# Side-chain requirements of a minibinder for a DUF1436 protein

The starting design is a helical minibinder of 64 residues, modelled against a DUF1436 domain-containing protein from Burkholderiales. Its third helix rests on a hydrophobic patch, while the end of its first helix and the following loop meet neighbouring strands and loops. All structures and binding effects described here are computed, not measured.

Target sequence: MIELKIRSKAEIKAKAEVGFNGDFFQIIPYSISMVNYVEPSAAVCYLAADVGNDVLGRSVRLAFDESKVVSPEKFQEVFASGKIQEAARERVKAAMQKYGYKSKRELLKNMMCCWISMSETVVQIKPTYHKTIDGYSGISVNGDEILHLPSSATDEEIGNAVREGIRRCTSAIR

Starting design: MSEEKVDRIIELINFFKGDVSKDGAKIIRDNPDGDIKKILNMIKVLQGFPDQELERDIKNVLEE

The predicted pose of the binder on its target:
């Protein structure tokens, strides 16, 4: 029985996250290894809250282009360097500076996040639960909230789906 | 450690933090006693996830 054919055709080639806090979008590519992570050199794409769906979707595709599959050995070297965490702290500081937030809490308290991925055939947009100020998790184990698009979807369709994914996010943060 | 426990731990990690890759799952399956703790430490360091709930659930699976 090969029900795995349906799942295995979804071998993930690229991953990213999209965050939105009401003021702006941030789109950050992930590399894929033992665990997903953001390269220390990764650039964040910042977009205005009123950006068009075609630009939002195109920006997601550009983040996918920066996403890499990285060997466990190379990942462990980068992890051991400490640069991943350092860069993550610097990204928060950079966003605060760019948009004039006075605290990490102001930046993040309304930040909703979707995890997005692409295979040969499907773009998947997974809404998340904002669990701690800078921590997110999946919403449900059955995944009913997850959006699926063909990988051939237009930029506008992807951007529209990202906005719907953000709308589906939930939060414990007050 | 049983293969069932390892599969449940991979599912918990995937639910909370997205996907452990095929390479990551293979690493865990090859040496679960050592590599689950290593993976959890990496996740804790990388993503600022809600450590208490994930770590508690994985600890419960390990201690069954």
């Amino acid at each position: 029985m090969i029900e795995l054919k349906i799942r295995s055709k979804a071998e993930i080639k690229a991953k990213a996250e999209v965050g939105f806090n009401g003021d702006f979008f941030q789109i950050i590519p992930y590399s894929i290894s033992m665990v997903n992570y953001v390269e220390p050199s990764a650039a964040v794409c910042y977009l205005a809250a009123d950006v068009g769906n075609d630009v939002l979707g195109r920006s997601v595709r550009l983040a996918f282009d920066e996403s890499k599959v990285v060997s466990p050995e190379k990942f462990q070297e980068v992890f051991a360097s400490g640069k991943i965490q350092e860069a993550a702290r610097e990204r928060v500081k950079a966003a605060m500076q760019k948009y004039g937030y006075k605290s990490k809490r102001e930046l993040l308290k309304n930040m909703m996040c979707c995890w997005i991925s692409m295979s040969e055939t499907v773009v998947q947009i997974k809404p998340t639960y904002h669990k701690t100020i800078d921590g997110y998790s999946g919403i449900s184990v059955n995944g009913d909230e997850i959006l699926h698009l063909p990988s051939s979807a237009t930029d506008e369709e992807i951007g529209n789906a990202v906005r719907e994914g953000i709308r589906r996010c939930t939060s414990a943060i007050r | 450690m049983s293969e069932e426990k390892v599969d449940r731990i991979i599912e918990l990690i995937n639910f909370f933090k997205g996907d452990v890759s095929k390479d990551g799952a293979k690493i865990i399956r090859d040496n679960p006693d050592g590599d689950i703790k290593k993976i959890l430490n990496m996740i804790k360091v990388l993503q600022g996830f809600p450590d208490q709930e994930l770590e508690r659930d994985i600890k419960n699976v390990l201690e069954e």

On helix 3, binder Ile39, Met42, Ile43, Val45 and Leu46 cover target Met34, Val35, Phe75, Phe79 and Ile84. Binder Phe15 and Phe16 lie along target Ser137 to Val141, and binder Asp19 and Glu53 form salt bridges with target Lys15 and Lys131, respectively.

## Helix 3 and the loop after helix 1

The first design, D33S/M42Y, changes Asp33, which has no stable target contact, and Met42, which lies against target Met34, Phe75, Gln76 and Phe79. Should it be adopted, the target is predicted to be held about equally tightly, so the starting design stays. Tyr42 covers much the same patch, adds target Val35 and hydrogen bonds to Gln76, suggesting room for a ring but little benefit.

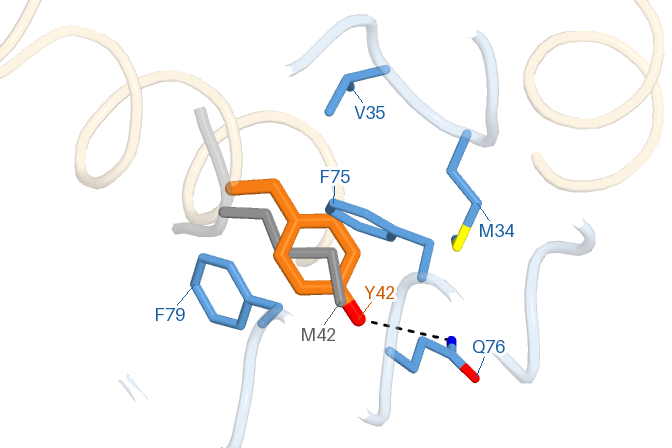
M42Y beside target Met34, Phe75, Gln76 and Phe79, with the old side chain gray, the new one orange and target residues blue. The close-ups each come from a single predicted structure, whose polar contacts are dashed; the discussion ignores those that don't recur across predictions.

G18Y/L46Y enlarges Gly18, which grazes target Trp115 and Lys126, and Leu46, which rests on target Phe79 and Ile84. Calculations indicate that the pair strongly disfavors complex formation. No reliable binding geometry emerges, and either ring could be crowding the interface.

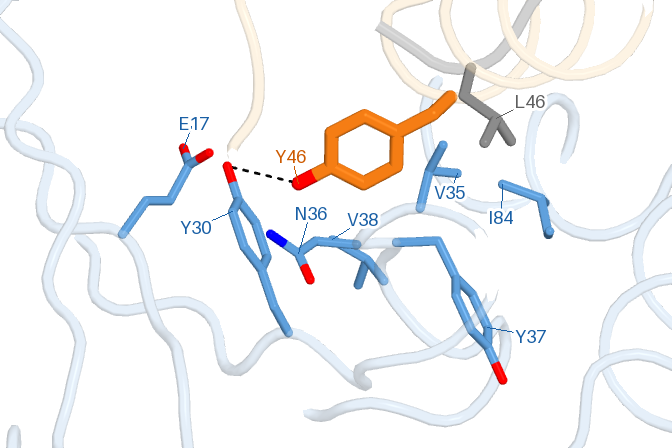
L46Y with target Val35, Tyr37 and Ile84.

In K38R/I39P, the original lysine hydrogen bonds to target Gln76 and the isoleucine touches Met34. The variant is predicted to engage the target less strongly than the starting design. Its placement is uncertain, though proline, lacking a backbone NH, may disturb helix 3.

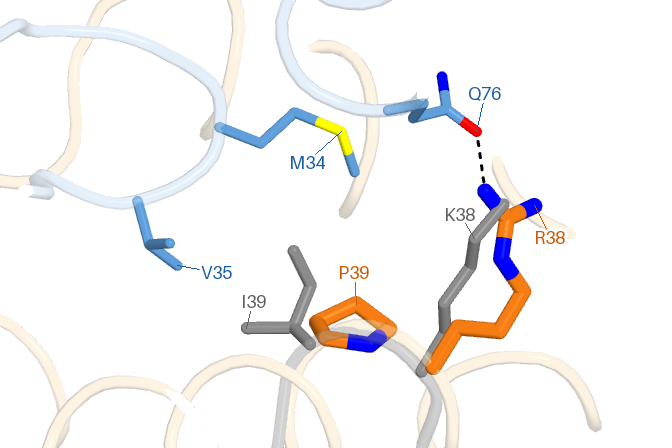
K38R and I39P with target Met34, Val35 and Gln76.

D19K/I39Y reverses the charge of Asp19, the partner of target Lys15, and enlarges Ile39 beside target Met34. Introducing both lowers predicted affinity and leaves the binding mode unresolved. Repulsion from Lys15 and the bulk of tyrosine are both plausible causes.

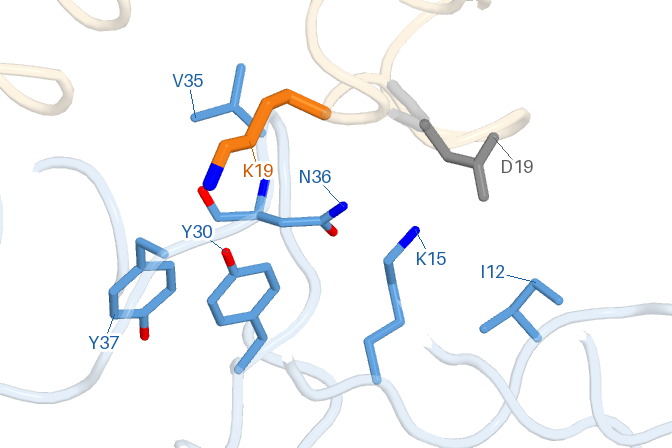
D19K laid onto the earlier design's pose, near target Ile12, Lys15 and Asn36.

D19S/L46Y removes that same charge and places tyrosine where leucine meets target Phe79 and Ile84. The result is a large predicted affinity loss, without a dependable model of the complex. Tyr46 is now common to two poor designs, which makes it suspect without isolating it.

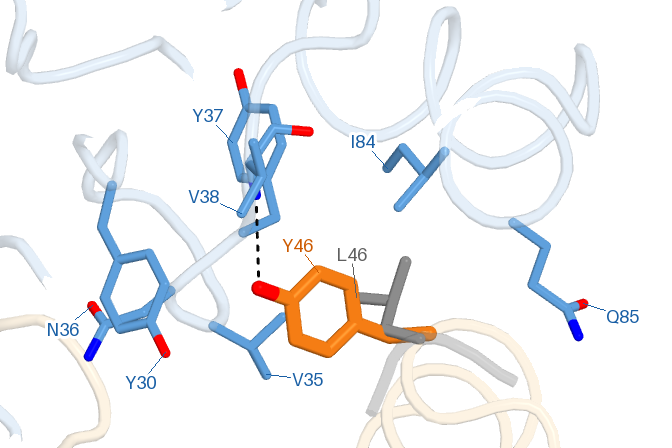
L46Y among target Val35, Tyr37, Ile84 and Gln85.

G18L/M42L puts leucine in place of both the glycine near target Trp115 and the methionine on the hydrophobic patch. With these mutations, the target is expected to be held far more weakly. The binder cannot be placed reliably; the loop may need glycine's flexibility, or branched leucine may fit the patch less well than methionine.

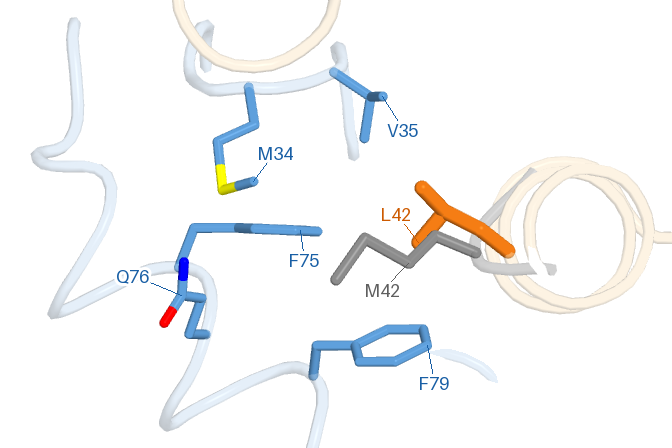
M42L with target Met34, Phe75 and Phe79.

G24S/L46A alters Gly24, which brushes target Met34, and shortens Leu46 opposite target Phe79 and Ile84. The calculations indicate that this disfavors binding, and they yield no trustworthy pose. Lost hydrophobic contact at position 46 or crowding at position 24 could be responsible.

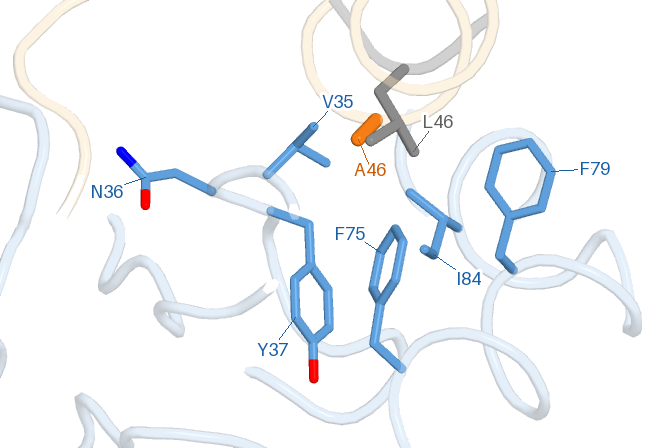
L46A with target Val35, Phe79 and Ile84.

I39Q/L46E makes polar two side chains that cover target Met34, Phe79 and Ile84. This variant is predicted to engage the target far less strongly than the starting design. Its geometry is unsettled, but burying polar groups, especially a carboxylate, on this patch would probably be costly.

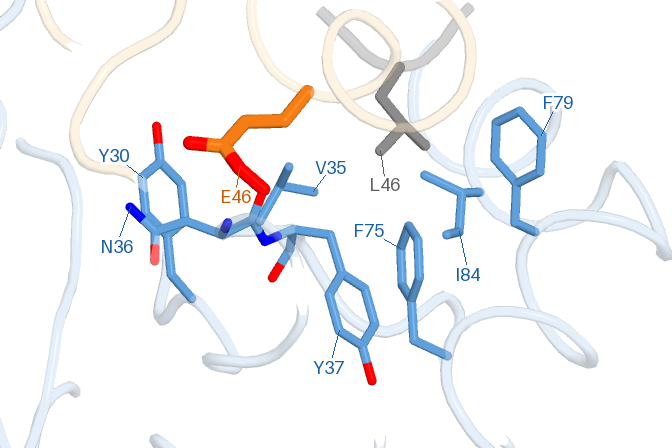
L46E with target Tyr37, Phe75, Phe79 and Ile84.

## The end of helix 1 and the hydrophobic patch

F16Y adds a hydroxyl to the ring that lies on target Ser137. Introducing it raises predicted affinity, and it is carried forward in the best design so far. The backbone hydrogen bond with target Gly138 passes from binder Phe15 to Tyr16. Binder Gly18 gains backbone bonds to target Lys15 and Asn36, while Asp19 loses its salt bridge. The benefit may therefore come from a resettling of the whole segment.

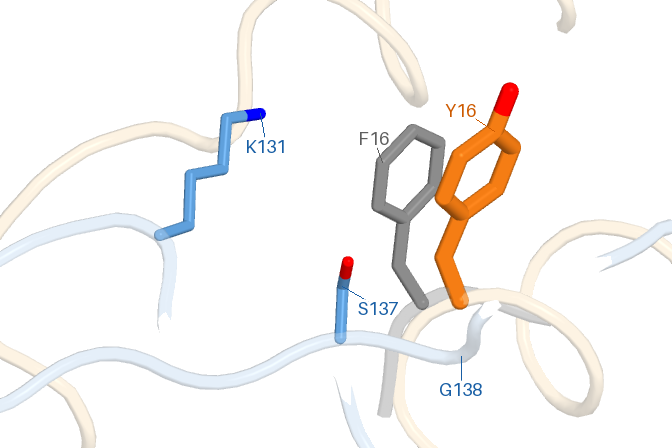
F16Y with target Lys131, Ser137 and Gly138.

On this background, L46V trims the side chain facing target Phe79 and Ile84. The prediction is approximate parity, and the mutation is not kept. Val46 retains both partners and adds target Tyr37 and Phe75, so closer seating may offset its smaller size.

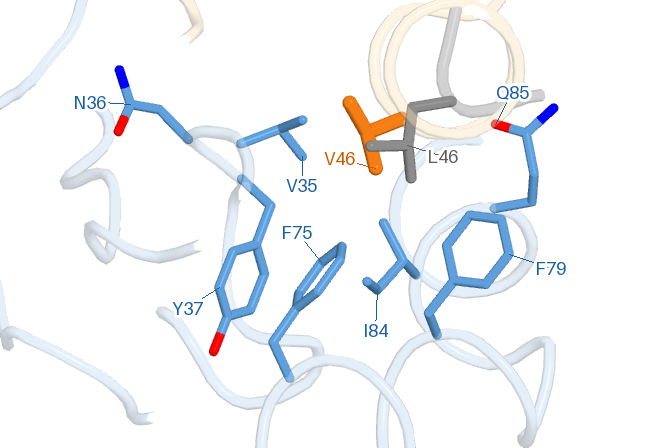
L46V with target Tyr37, Phe75, Phe79 and Ile84.

N14E/Q47S changes Asn14, whose backbone bonds to target Lys126, and Gln47, which has no lasting contact. Should both be adopted, the target is expected to be held about as tightly, so neither is retained. Glu14 gains a salt bridge with target Lys9, perhaps balanced by the loss of binder Gly18's hydrogen bonds.

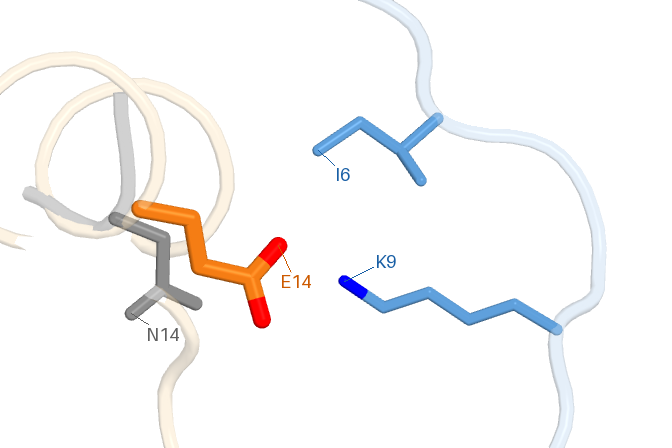
N14E with target Ile6 and Lys9.

M1I/L46A changes Met1, which makes no steady contact, and cuts back Leu46 at target Phe79 and Ile84. Calculations indicate that the pair strongly disfavors complex formation. Ile1 remains uninvolved and Ala46 only skims target Val35, Tyr37 and Ile84, so an underfilled patch is the likely cause.

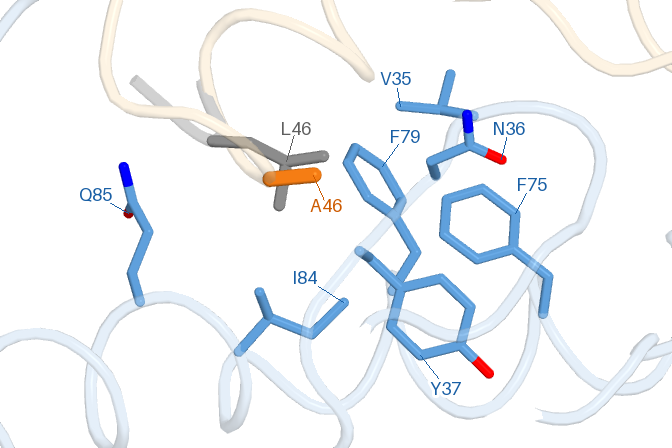
L46A with target Val35, Tyr37 and Ile84.

L46F alone presents a ring to target Phe79 and Ile84 in place of leucine. The variant is predicted to bind far less strongly than the best design so far, with no credible pose. Because phenylalanine is also hydrophobic, size or shape is probably at fault, consistent with the Tyr46 designs.

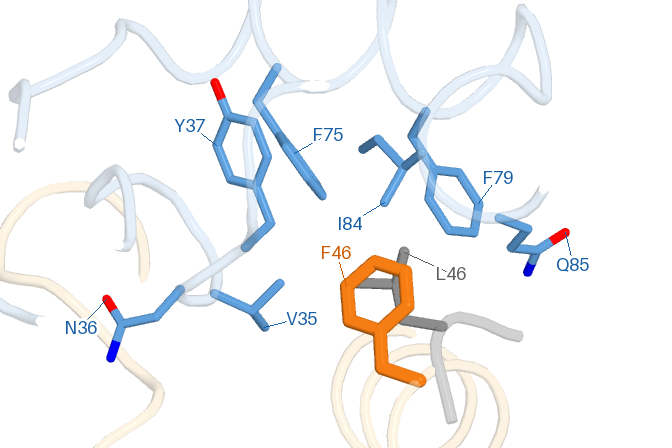
L46F with target Tyr37, Phe79 and Ile84.

Y16K replaces the tyrosine whose backbone pairs with target Gly138. Introducing it lowers computed affinity. Lys16 sits close to target Lys131, so repulsion probably compounds the loss of the ring.

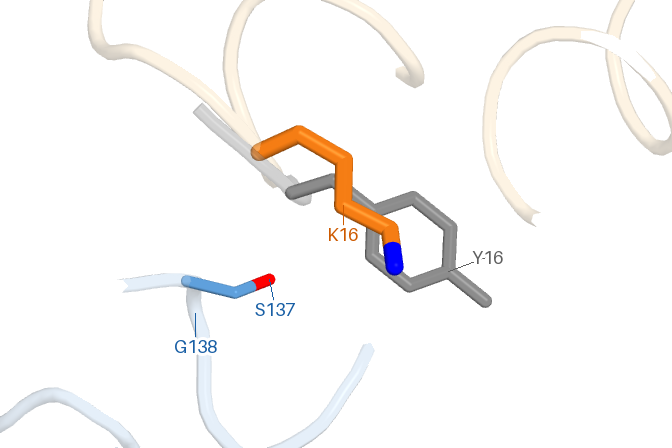
Y16K with target Ser137 and Gly138.

M42L/E64W changes Met42, on target Met34, Phe75, Gln76 and Phe79, together with Glu64, which has no stable partner. A large predicted affinity loss follows, and the new contacts cannot be assigned. Both designs containing Leu42 fare badly whereas Tyr42 is tolerated, suggesting a problem of shape or reach more than bulk.

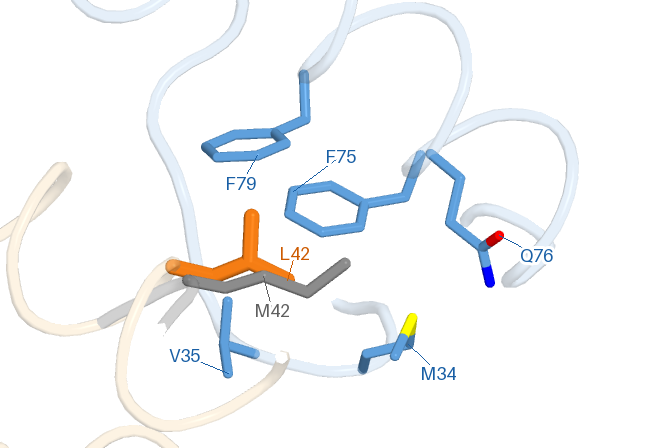
M42L among target Met34, Val35, Phe75 and Phe79.

L46H/E64Q alters the same free terminus and the leucine on target Phe79 and Ile84. With this pair, the target is predicted to be held far more weakly. No clear pose supports an explanation, but histidine's polar ring probably suits the patch poorly.

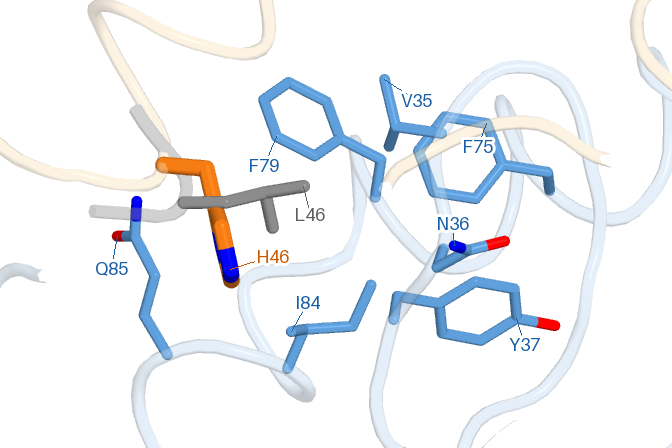
L46H with target Tyr37, Phe79 and Ile84.

## The loops and their flanking helices

S21T/L46V adds a methyl group to Ser21, which hydrogen bonds to the backbone of target Ser33, and again shortens Leu46 at target Phe79 and Ile84. Calculations indicate that the pair strongly favors complex formation, and both mutations join F16Y in the best design so far.

Thr21 bonds to the backbones of target Ser33 and Met34 and nestles against Ile32, Ser33 and Val35. Binder Val46 meets target Val35, Tyr37, Phe75, Phe79 and Ile84. Since L46V alone is roughly neutral, the gain probably depends on threonine, which keeps a hydroxyl while adding nonpolar surface, although the two mutations may cooperate.

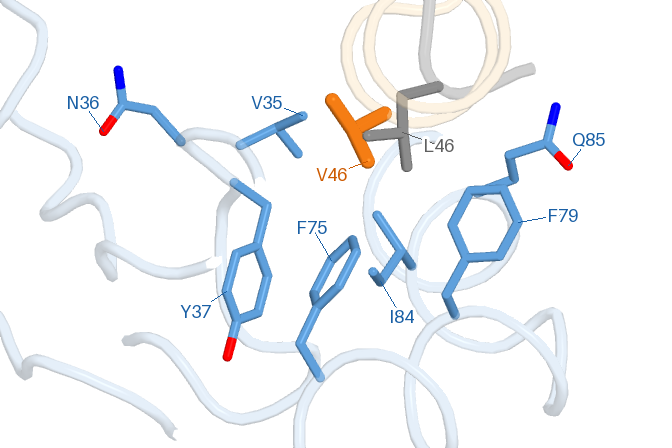
L46V among target Val35, Tyr37, Phe75, Phe79 and Ile84.

K17L/F49Y changes Lys17, which bonds to the backbone of target Tyr136, and Phe49, which lies on target Lys131, Thr132 and Gly135. The variant is predicted to engage the target far less strongly than the best design so far. Leu17 merely grazes target Trp115 and Tyr49 makes no stable contact, so either lost interaction could explain the decline.

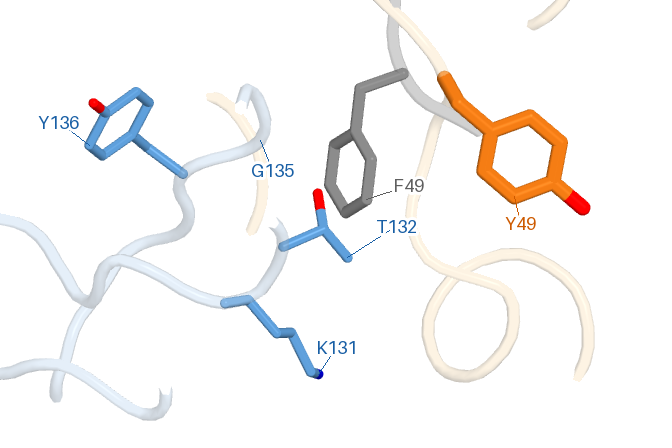
F49Y with target Lys131, Thr132 and Gly135.

F15S/D23L removes the ring lying along target Gly138 to Val141 and replaces the aspartate touching target Pro72. Introducing the pair raises predicted affinity, and both are kept. Ser15 hydrogen bonds to the backbone of target Ser140, while Leu23 covers target Ser33, Met34 and Pro72. Leucine may suit that largely nonpolar surface better than a charge does, but neither mutation is tested alone.

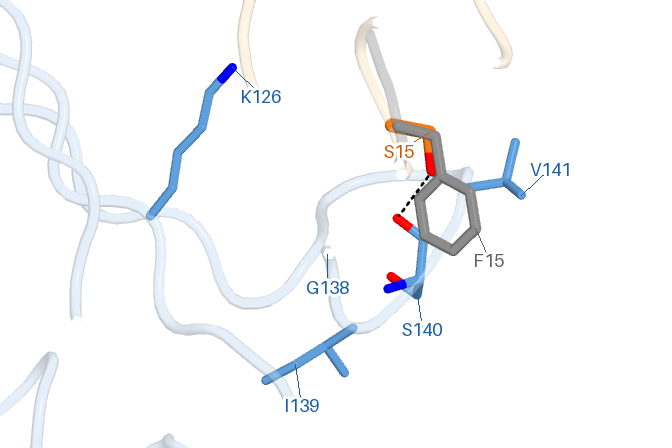
F15S with target Gly138, Ile139, Ser140 and Val141.

## The interface as a whole

The best design overall carries F15S/F16Y/S21T/D23L/L46V. It is predicted to bind far better than the starting design, and its interface is modelled with confidence.

Final design: MSEEKVDRIIELINSYKGDVTKLGAKIIRDNPDGDIKKILNMIKVVQGFPDQELERDIKNVLEE

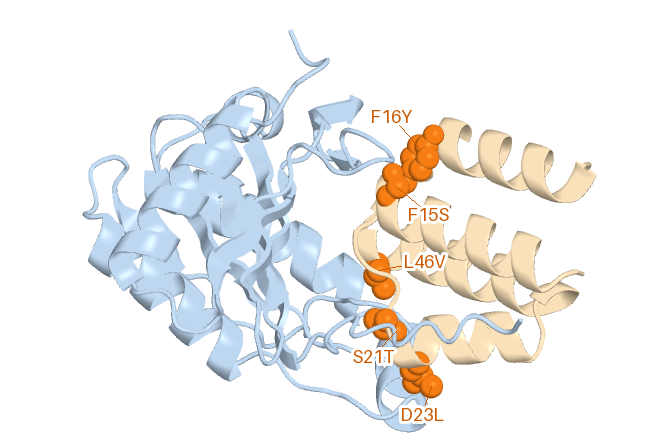
The final complex, with the target pale blue, the binder pale orange and the side chains that differ from the start as orange spheres.

The predictions favor a hydrophobic face on binder helix 3, formed by positions 39, 42, 43, 45 and 46, over target Met34, Val35, Phe75, Phe79 and Ile84. Position 46 is best served by valine or leucine, as designs with alanine, glutamate or a ring there all fare worse. Position 42 accepts methionine or tyrosine. On the weaker evidence of paired mutations, leucine at 42 and replacements of Ile39 or Gly18 are best avoided.

Around this core, the predictions favor tyrosine over phenylalanine or lysine at binder position 16, threonine at 21 against target Ile32 to Val35, and serine at 15 together with leucine at 23. They also favor keeping binder Lys17 and Phe49, and avoiding positive charge near target Lys131, which pairs with binder Asp51 and Glu53 in the final model.